# Substitutions in a nanobody directed at a Variovorax DUF1653 protein

The target is a DUF1653 domain-containing protein from an unclassified Variovorax.

Target sequence, possibly a single domain: MLTAVPTYFRHTDGGIYALTCFGKHTEDASNVVVYRHVWPFEPDTWVRPASEWLSRFKHIPEAEVIKALKGDREAAQAAITAAKAKRRAAAASQ

Starting nanobody, numbered sequentially along the chain: EVQLVESGGGVVQPGGSLRLSCVASRITGPLLMMAWYRQTPGNQRDWLATILLSGLTDYADSVKGRFTVSRDNAKNTVYLQMNSLRPEDTALYYCRDYSSGYWGQGTLVTVSS

Backbone model:
């Protein structure tokens, strides 16, 4: 059996997530990835199409996660909120 | 349960090239997300590269530009092309199927003059 050591990823907006598992969407059998938020917002579990994973997420080592957890949570939250707003404004202009 | 078999390892001189293969069998669905790792004695396995079923890829900085991951979905095979090999690339190389969490048994690469 494999270890339970988490595999961590950073989203393009800056948040840190851990990969949980893969599944199938019941309505169309499409493949999905299940993942959870780690930093800097509250824990939550999310699902997205598996085909999109590497367009949004980059593998990061655990050492980077440990460093982030010691950082300024509110500053990180503000930076990510701003990045999300900028990305959404750009998408709306299309 | 999925079975992964790596091959293509061997002894090569610095600056040389090798191509590794990872053949998957006993699968119950498509290989959605596959990765290559390597391990030296006494250390944790280091992530090298990931490839999605779609062909999207990502690489660790230490190998970017030298290693290329690819796949042949008809053969359930993932490849790692390794160029400009260095002595520090000497390791046991593993593939991993993220859907099942399983690893292969590894193939040894030795880079020495």
């Amino acid at each position: 059996m494999l270890t339970a050591v988490p595999t961590y990823f950073r989203h393009t907006d800056g948040g840190i997530y851990a990969l949980t598992c893969f599944g199938k969407h019941t309505e169309d059998a499409s493949n999905v990835v299940v993942y959870r938020h780690v930093w800097p917002f509250e824990p939550d579990t999310w699902v997205r199409p598996a085909s999109e994973w590497l367009s949004r997420f980059k593998h990061i080592p655990e050492a980077e996660v440990i460093k982030a957890l010691k950082g300024d949570r509110e500053a990180a939250q503000a930076a990510i909120t701003a990045a999300k707003a900028k990305r959404r404004a750009a998408a709306a202009s299309q | 349960e999925v079975q992964l078999v790596e091959s293509g390892g061997g002894v090569v001189q610095p600056g040389g090239s090798l191509r590794l293969s990872c053949v998957a069998s006993r699968i119950t669905g498509p290989l959605l997300m596959m990765a290559w790792y390597r391990q030296t004695p006494g250390n944790q396995r280091d992530w090298l590269a990931t490839i999605l079923l779609s062909g999207l890829t990502d690489y660790a900085d230490s190998v970017k530009g030298r290693f290329t991951v690819s796949r042949d979905n008809a053969k359930n095979t993932v490849y790692l092309q390794m160029n400009s090999l260095r002595p520090e690339d000497t390791a046991l190389y593993y593939c991993r199927d993220y859907s099942s969490g399983y690893w292969g048994q590894g193939t040894l690469v030795t880079v020495s003059s």

All structures and binding outcomes described here are computed predictions rather than measurements.

## 1. D58W and G101V

D58W and G101V in the binder are expected to lower affinity for the target sharply. In the starting design, which serves as the reference, CDR2 residue Asp58 lies against target Leu54 and forms a salt bridge with target Lys58, while CDR3 residue Gly101 only grazes target Leu2. The mutant cannot be placed reliably. Exchanging the salt-bridging carboxylate for a bulky indole is a plausible cause, although Val101 may contribute.

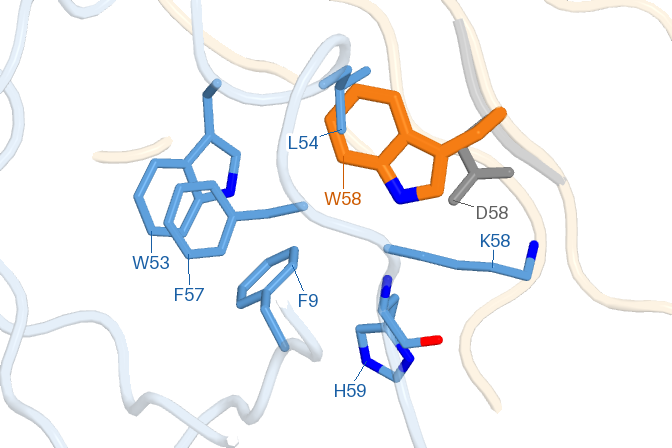
D58W laid onto the reference pose near target Leu54, Lys58 and His59, with the old side chain gray, the new one orange and target residues blue. Here and below, any dashes link polar atoms that lie close in one sampled model; some don't hold up in repeat predictions, and the text doesn't count them.

## 2. L52Y

Following L52Y, the modelled complex is far less stable. Binder Leu52, in CDR2, rests on target Ser51 and the helical residues Trp53 and Leu54. With tyrosine there, no dependable binding mode emerges. This substitution acts alone, suggesting that the site has little room for a rigid ring tipped with a hydroxyl.

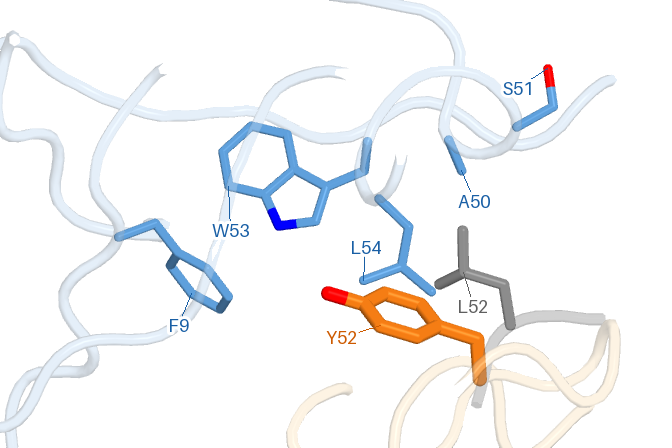
L52Y beside target Ser51, Trp53 and Leu54.

## 3. L52F and Y98L

With L52F and Y98L, the predicted affinity of the binder falls steeply. Phe52 again puts a ring where leucine meets the target helix, and Leu98 removes the CDR3 tyrosine that covers target Thr7, Leu19 and Phe22. The mutant's position is unresolved. The resemblance to L52Y points to ring bulk rather than the hydroxyl, but Leu98 could share responsibility.

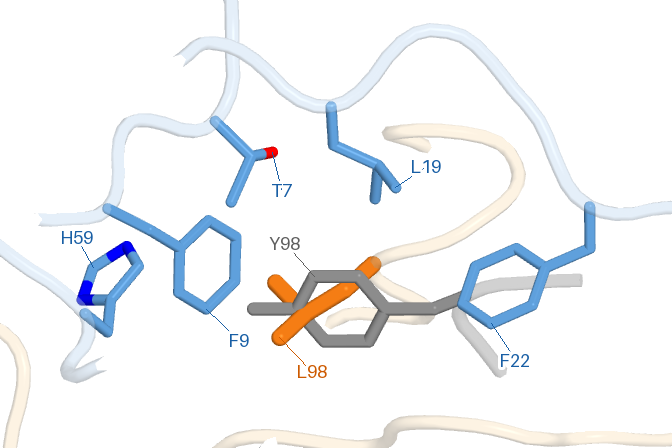
Y98L with target Thr7, Leu19 and Phe22.

## 4. P30Q

P30Q in the binder is expected to leave affinity essentially intact. Pro30, in CDR1, only brushes target Asn31, whereas the glutamine amide forms a hydrogen bond with it. Meanwhile, binder Leu52 loses its packing against target Trp53. The new bond may gain little over bonds to water, or may be offset by that loss. The substitution is not retained.

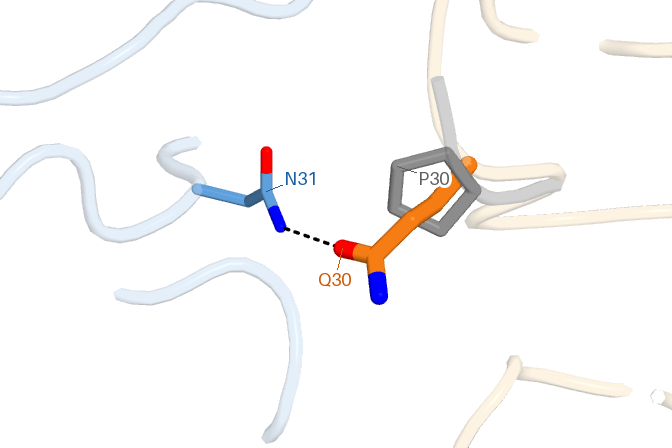
P30Q next to target Asn31.

## 5. Y102R

Following Y102R, the predicted complex is about equally stable. Neither tyrosine nor arginine at this CDR3 position makes lasting contact with the target, which probably explains why the added charge matters little. Binder Leu52 again loses contact with target Trp53, without evident cost. The reference is unchanged.

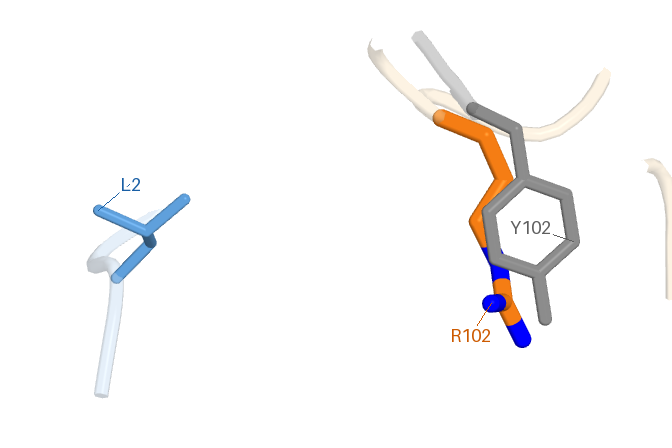
Y102R and target Leu2.

## 6. L32D and D58G

With L32D and D58G, computed affinity drops markedly. In the reference, CDR1 residue Leu32 sits against Phe22 and Asn31 in the target's strands. Aspartate brings a charge to this partly aromatic surface, while Gly58 removes the side chain that pairs with target Lys58. The mutant has no credible placement, and either change could account for that.

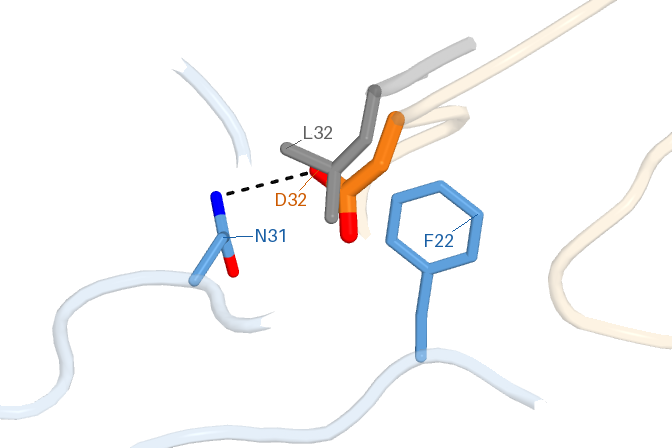
L32D beside target Phe22 and Asn31.

## 7. L32I and L52F

L32I and L52F in the binder are expected to lower affinity substantially, and the mutant's binding mode is undetermined. Ile32 preserves the size and hydrophobicity of the leucine facing target Phe22 and Asn31. Phe52 is the likelier cause, since every mutant so far with a ring facing target Trp53 and Leu54 from this position fares similarly.

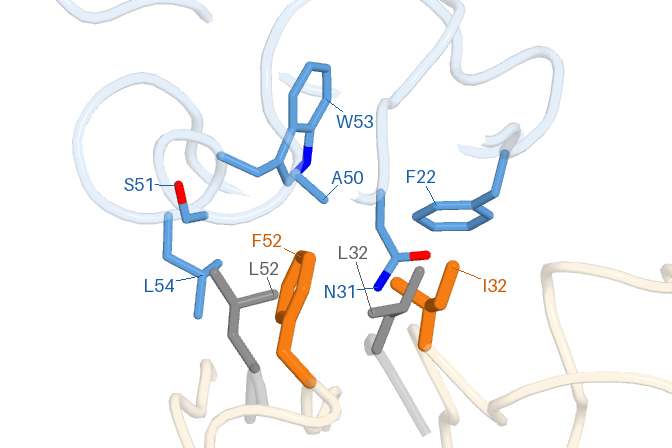
L52F and L32I with target Phe22, Asn31, Trp53 and Leu54.

## 8. L52M and S99G

Following L52M and S99G, the modelled complex is more stable. Binder Met52 keeps the leucine's contacts with target Trp53 and Leu54 but gives up target Ser51. In CDR3, Gly99 touches target Phe22 as lightly as serine does, and binder Asp58 gains a hydrogen bond to the backbone of target His59. Flexible, unbranched methionine may adapt to the helix where rings cannot, although glycine could also help by freeing the loop. Both substitutions enter the new reference.

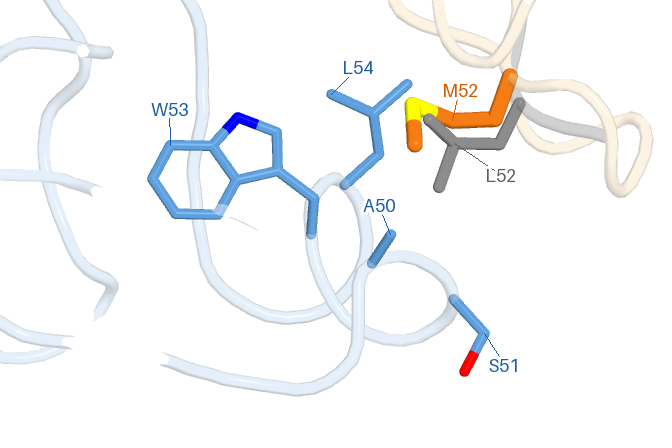
L52M against target Ala50, Ser51, Trp53 and Leu54.

## 9. T57W and G101N

With T57W and G101N, predicted affinity stays about where it was. Despite its size, Trp57 in CDR2 only skims target Leu54, as threonine does. Binder Asn101 comes just within reach of target Leu2 and Ala4, where glycine has no persistent contact. Binder Leu56 gains contact with target Ser55, while the bond from binder Asp58 to target His59 disappears. Both substituted positions appear peripheral, and neither change is kept.

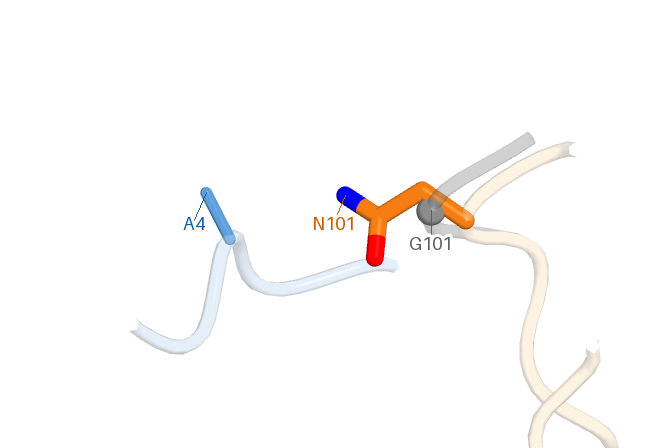
G101N near target Ala4.

## 10. L56S

L56S in the binder is expected to raise affinity for the target. Leu56, in CDR2, leans on target Leu54, which the smaller serine hardly reaches. Binder Leu32 gains contact with target Ala50, but binder Met33 loses target Phe9 and binder Asp58 loses its bond to target His59. These contacts do not readily explain the gain; a small polar residue may simply let the loop settle more comfortably. This mutant becomes the reference.

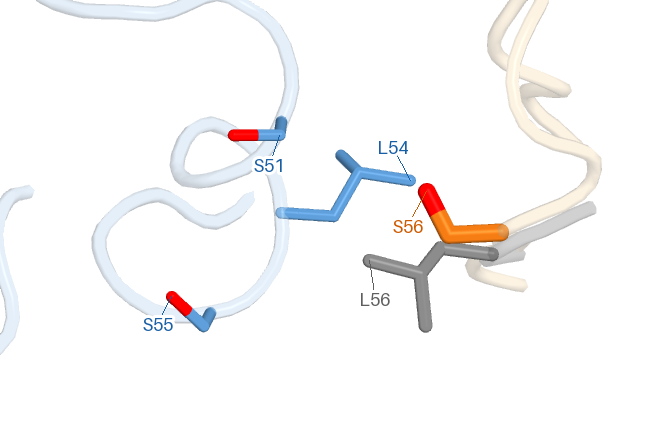
L56S beside target Ser51, Leu54 and Ser55.

## 11. Y98Q and G99E

Following Y98Q and G99E, the computed complex is about as stable as before. Binder Gln98 trades the tyrosine's packing for glancing contacts with target Thr7, Leu19 and His59. Binder Glu99 lies along target Cys21 and Phe22 and hydrogen-bonds to the latter's backbone. Binder Met33 regains target Phe9, while binder Met52 loses target Trp53. Gains and losses may cancel, but the ring at position 98 appears dispensable. The pair is not carried forward.

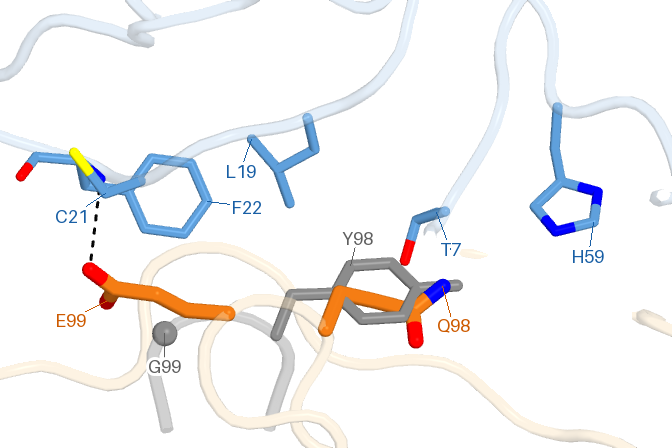
Y98Q and G99E with target Thr7, Leu19, Cys21, Phe22 and His59.

## 12. L32Y and L53N

With L32Y and L53N, the binder's modelled affinity holds roughly steady. Tyr32 preserves the leucine's contacts with target Phe22 and Asn31, though not with target Ala50. In CDR2, Asn53 remains as marginal to target Asn31 as leucine is. Binder position 32 thus seems to have room for a ring, in contrast to position 52. The reference stands.

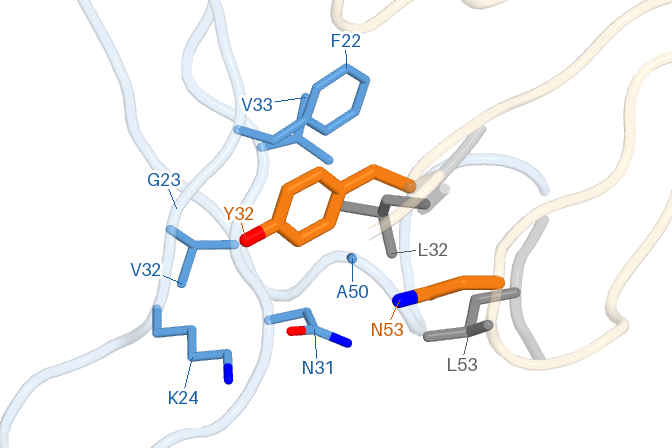
L32Y and L53N near target Phe22, Asn31 and Ala50.

## 13. T50Y and Y98L

T50Y and Y98L in the binder are expected to weaken binding greatly, and no trustworthy arrangement of the complex emerges. In the reference, CDR2 residue Thr50 lightly touches target Leu54, and a much larger tyrosine could crowd the helix. Leu98 removes the ring covering target Thr7, Leu19 and Phe22. Tolerance of Gln98 shifts suspicion toward Tyr50, but both mutants containing Leu98 fare poorly, so leucine is not cleared.

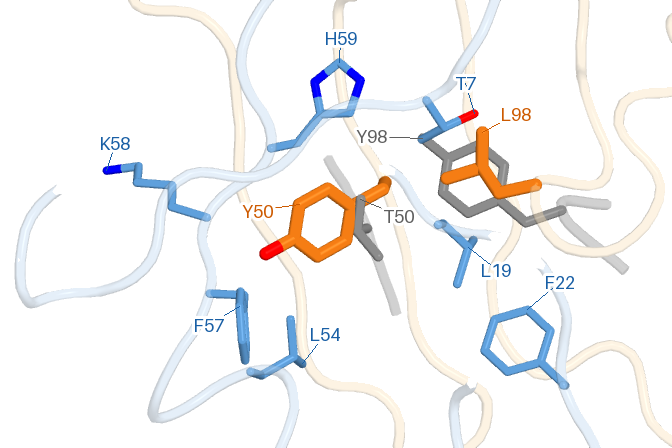
Y98L and T50Y with target Thr7, Leu19, Phe22 and Leu54.

## 14. L32Y and G99D

Following L32Y and G99D, the complex is predicted to be similarly stable. Binder Tyr32 again holds target Phe22 and Asn31 while releasing target Ala50. Binder Asp99 presses against target Phe22, which glycine scarcely meets, and hydrogen-bonds to its backbone, but binder Tyr98 loses its packing there. As with Glu99, the acidic side chain may merely exchange one contact for another. Neither substitution is adopted.

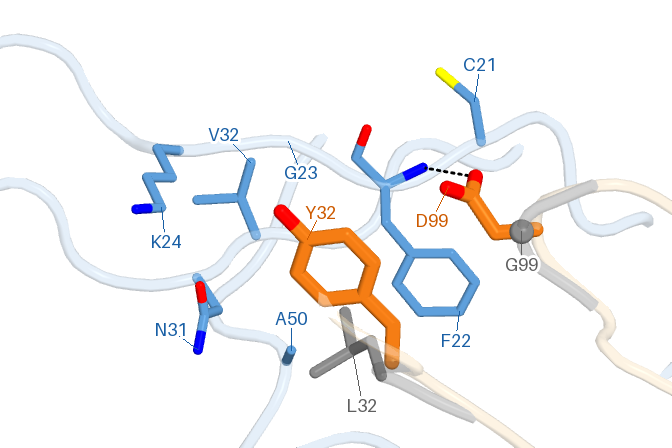
L32Y and G99D around target Cys21, Phe22 and Asn31.

## 15. G29F

With G29F, predicted affinity remains about the same. Gly29, in CDR1, has no consistent contact with the target, whereas phenylalanine reaches target Phe22 and Gly23. The added nonpolar contact brings no clear benefit, perhaps because it lies at the rim of the interface or costs the loop some freedom. The reference keeps its glycine.

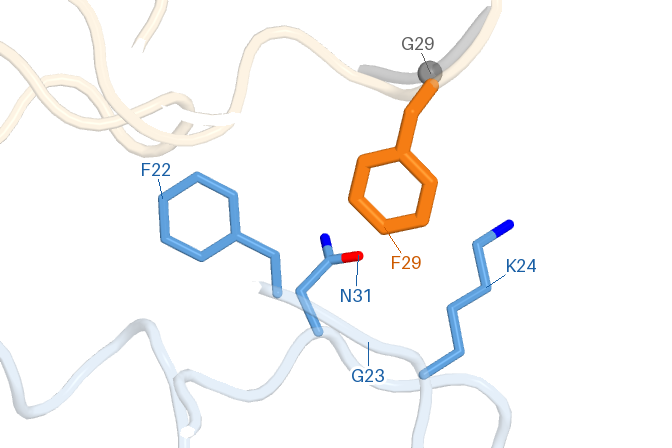
G29F beside target Phe22 and Gly23.

## 16. L32I and Y98Q

L32I and Y98Q in the binder are expected to raise affinity. Ile32 retains target Phe22 and Asn31 but loses target Ala50, and Gln98 only grazes target Thr7, Leu19 and Phe22, where tyrosine sits firmly. Binder Met33 recovers its contact with target Phe9, as it does in the other Gln98 mutant. The slimmer glutamine may let this methionine seat better, although the gain cannot be assigned to either substitution alone. The result also supports Phe52 as the liability in mutant 7. Both changes pass into the reference.

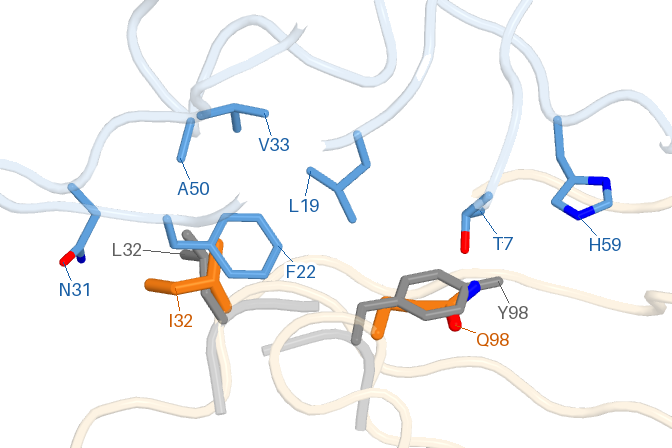
L32I and Y98Q with target Thr7, Leu19, Phe22 and Asn31.

## 17. M52E and L53S

Following M52E and L53S, the modelled complex is much less stable and has no well-defined geometry. Binder Glu52 replaces the methionine lying on target Trp53 and Leu54, and burying a carboxylate against these hydrophobic residues would be costly. Binder Ser53 is the less likely cause, since Leu53 hardly meets target Asn31 and a polar asparagine is tolerated there. The reference is retained.

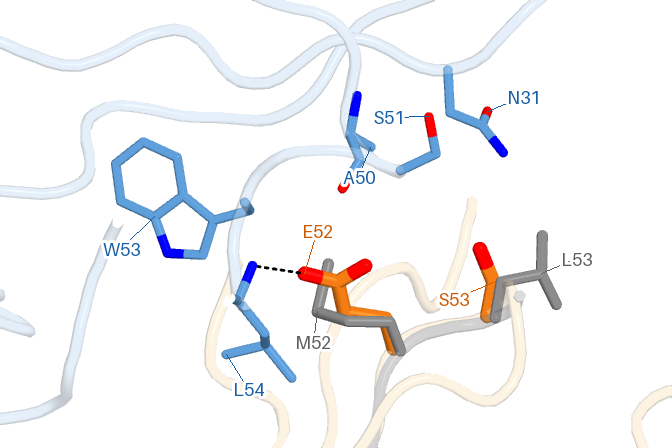
M52E and L53S near target Asn31, Trp53 and Leu54.

## 18. S56E and D58Y

With S56E and D58Y, computed affinity falls sharply, and the mutant cannot be positioned with any certainty. Binder Glu56 adds length and charge where serine just reaches target Leu54. Binder Tyr58 removes the aspartate that rests on target Leu54 and pairs with target Lys58. Tryptophan, glycine and tyrosine at binder position 58 all accompany large predicted losses, which implicates the missing salt bridge, though none is tested alone. Neither substitution is kept.

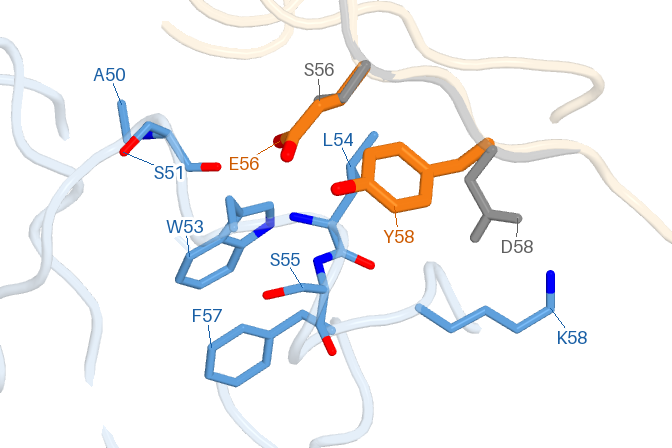
D58Y and S56E laid onto the reference pose near target Leu54, Ser55 and Lys58.

## Final design and target preferences

The best design is mutant 16, which carries L32I, L52M, L56S, Y98Q and S99G. Its interface is modelled with confidence, and its predicted binding is far better than that of the starting nanobody.

Final sequence: EVQLVESGGGVVQPGGSLRLSCVASRITGPLIMMAWYRQTPGNQRDWLATIMLSGSTDYADSVKGRFTVSRDNAKNTVYLQMNSLRPEDTALYYCRDQGSGYWGQGTLVTVSS

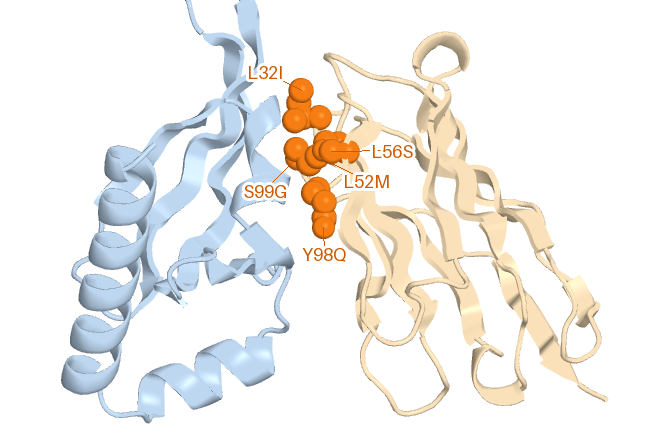
The final complex, with the target pale blue, the binder pale orange and side chains that differ from the start as orange spheres.

The predictions favor a hydrophobic center built on CDR1 and CDR2. Binder Met33 meets target Phe9, Phe22 and Trp53, and binder Met52 covers Trp53 and Leu54 on the target helix. Position 52 suits a flexible aliphatic side chain, methionine or leucine. Binder position 32, facing target Phe22 and Asn31, accepts isoleucine, leucine or tyrosine.

Beside this center, the predictions favor keeping binder Asp58 paired with target Lys58, and the compact binder Thr50 against target Leu54. Binder Trp47 rests on target His59, Tyr59 makes a backbone hydrogen bond with target Lys58, and Arg96 hydrogen-bonds to target Thr7. These residues, like Met33, are never varied, so their importance is inferred from contacts alone. The same holds for a possible repulsion between binder Lys64 and target Lys58.

At the margins, the predictions prefer serine to leucine at binder position 56, and the best design has glutamine at 98 and glycine at 99. Extra contacts from binder positions 29, 30 and 101, or from an acidic residue at 99, bring no clear predicted gain. The changes to avoid are an aromatic ring at 52 and, on evidence from paired substitutions only, a negative charge at 32 or 52, a bulky residue at 50 and any loss of Asp58.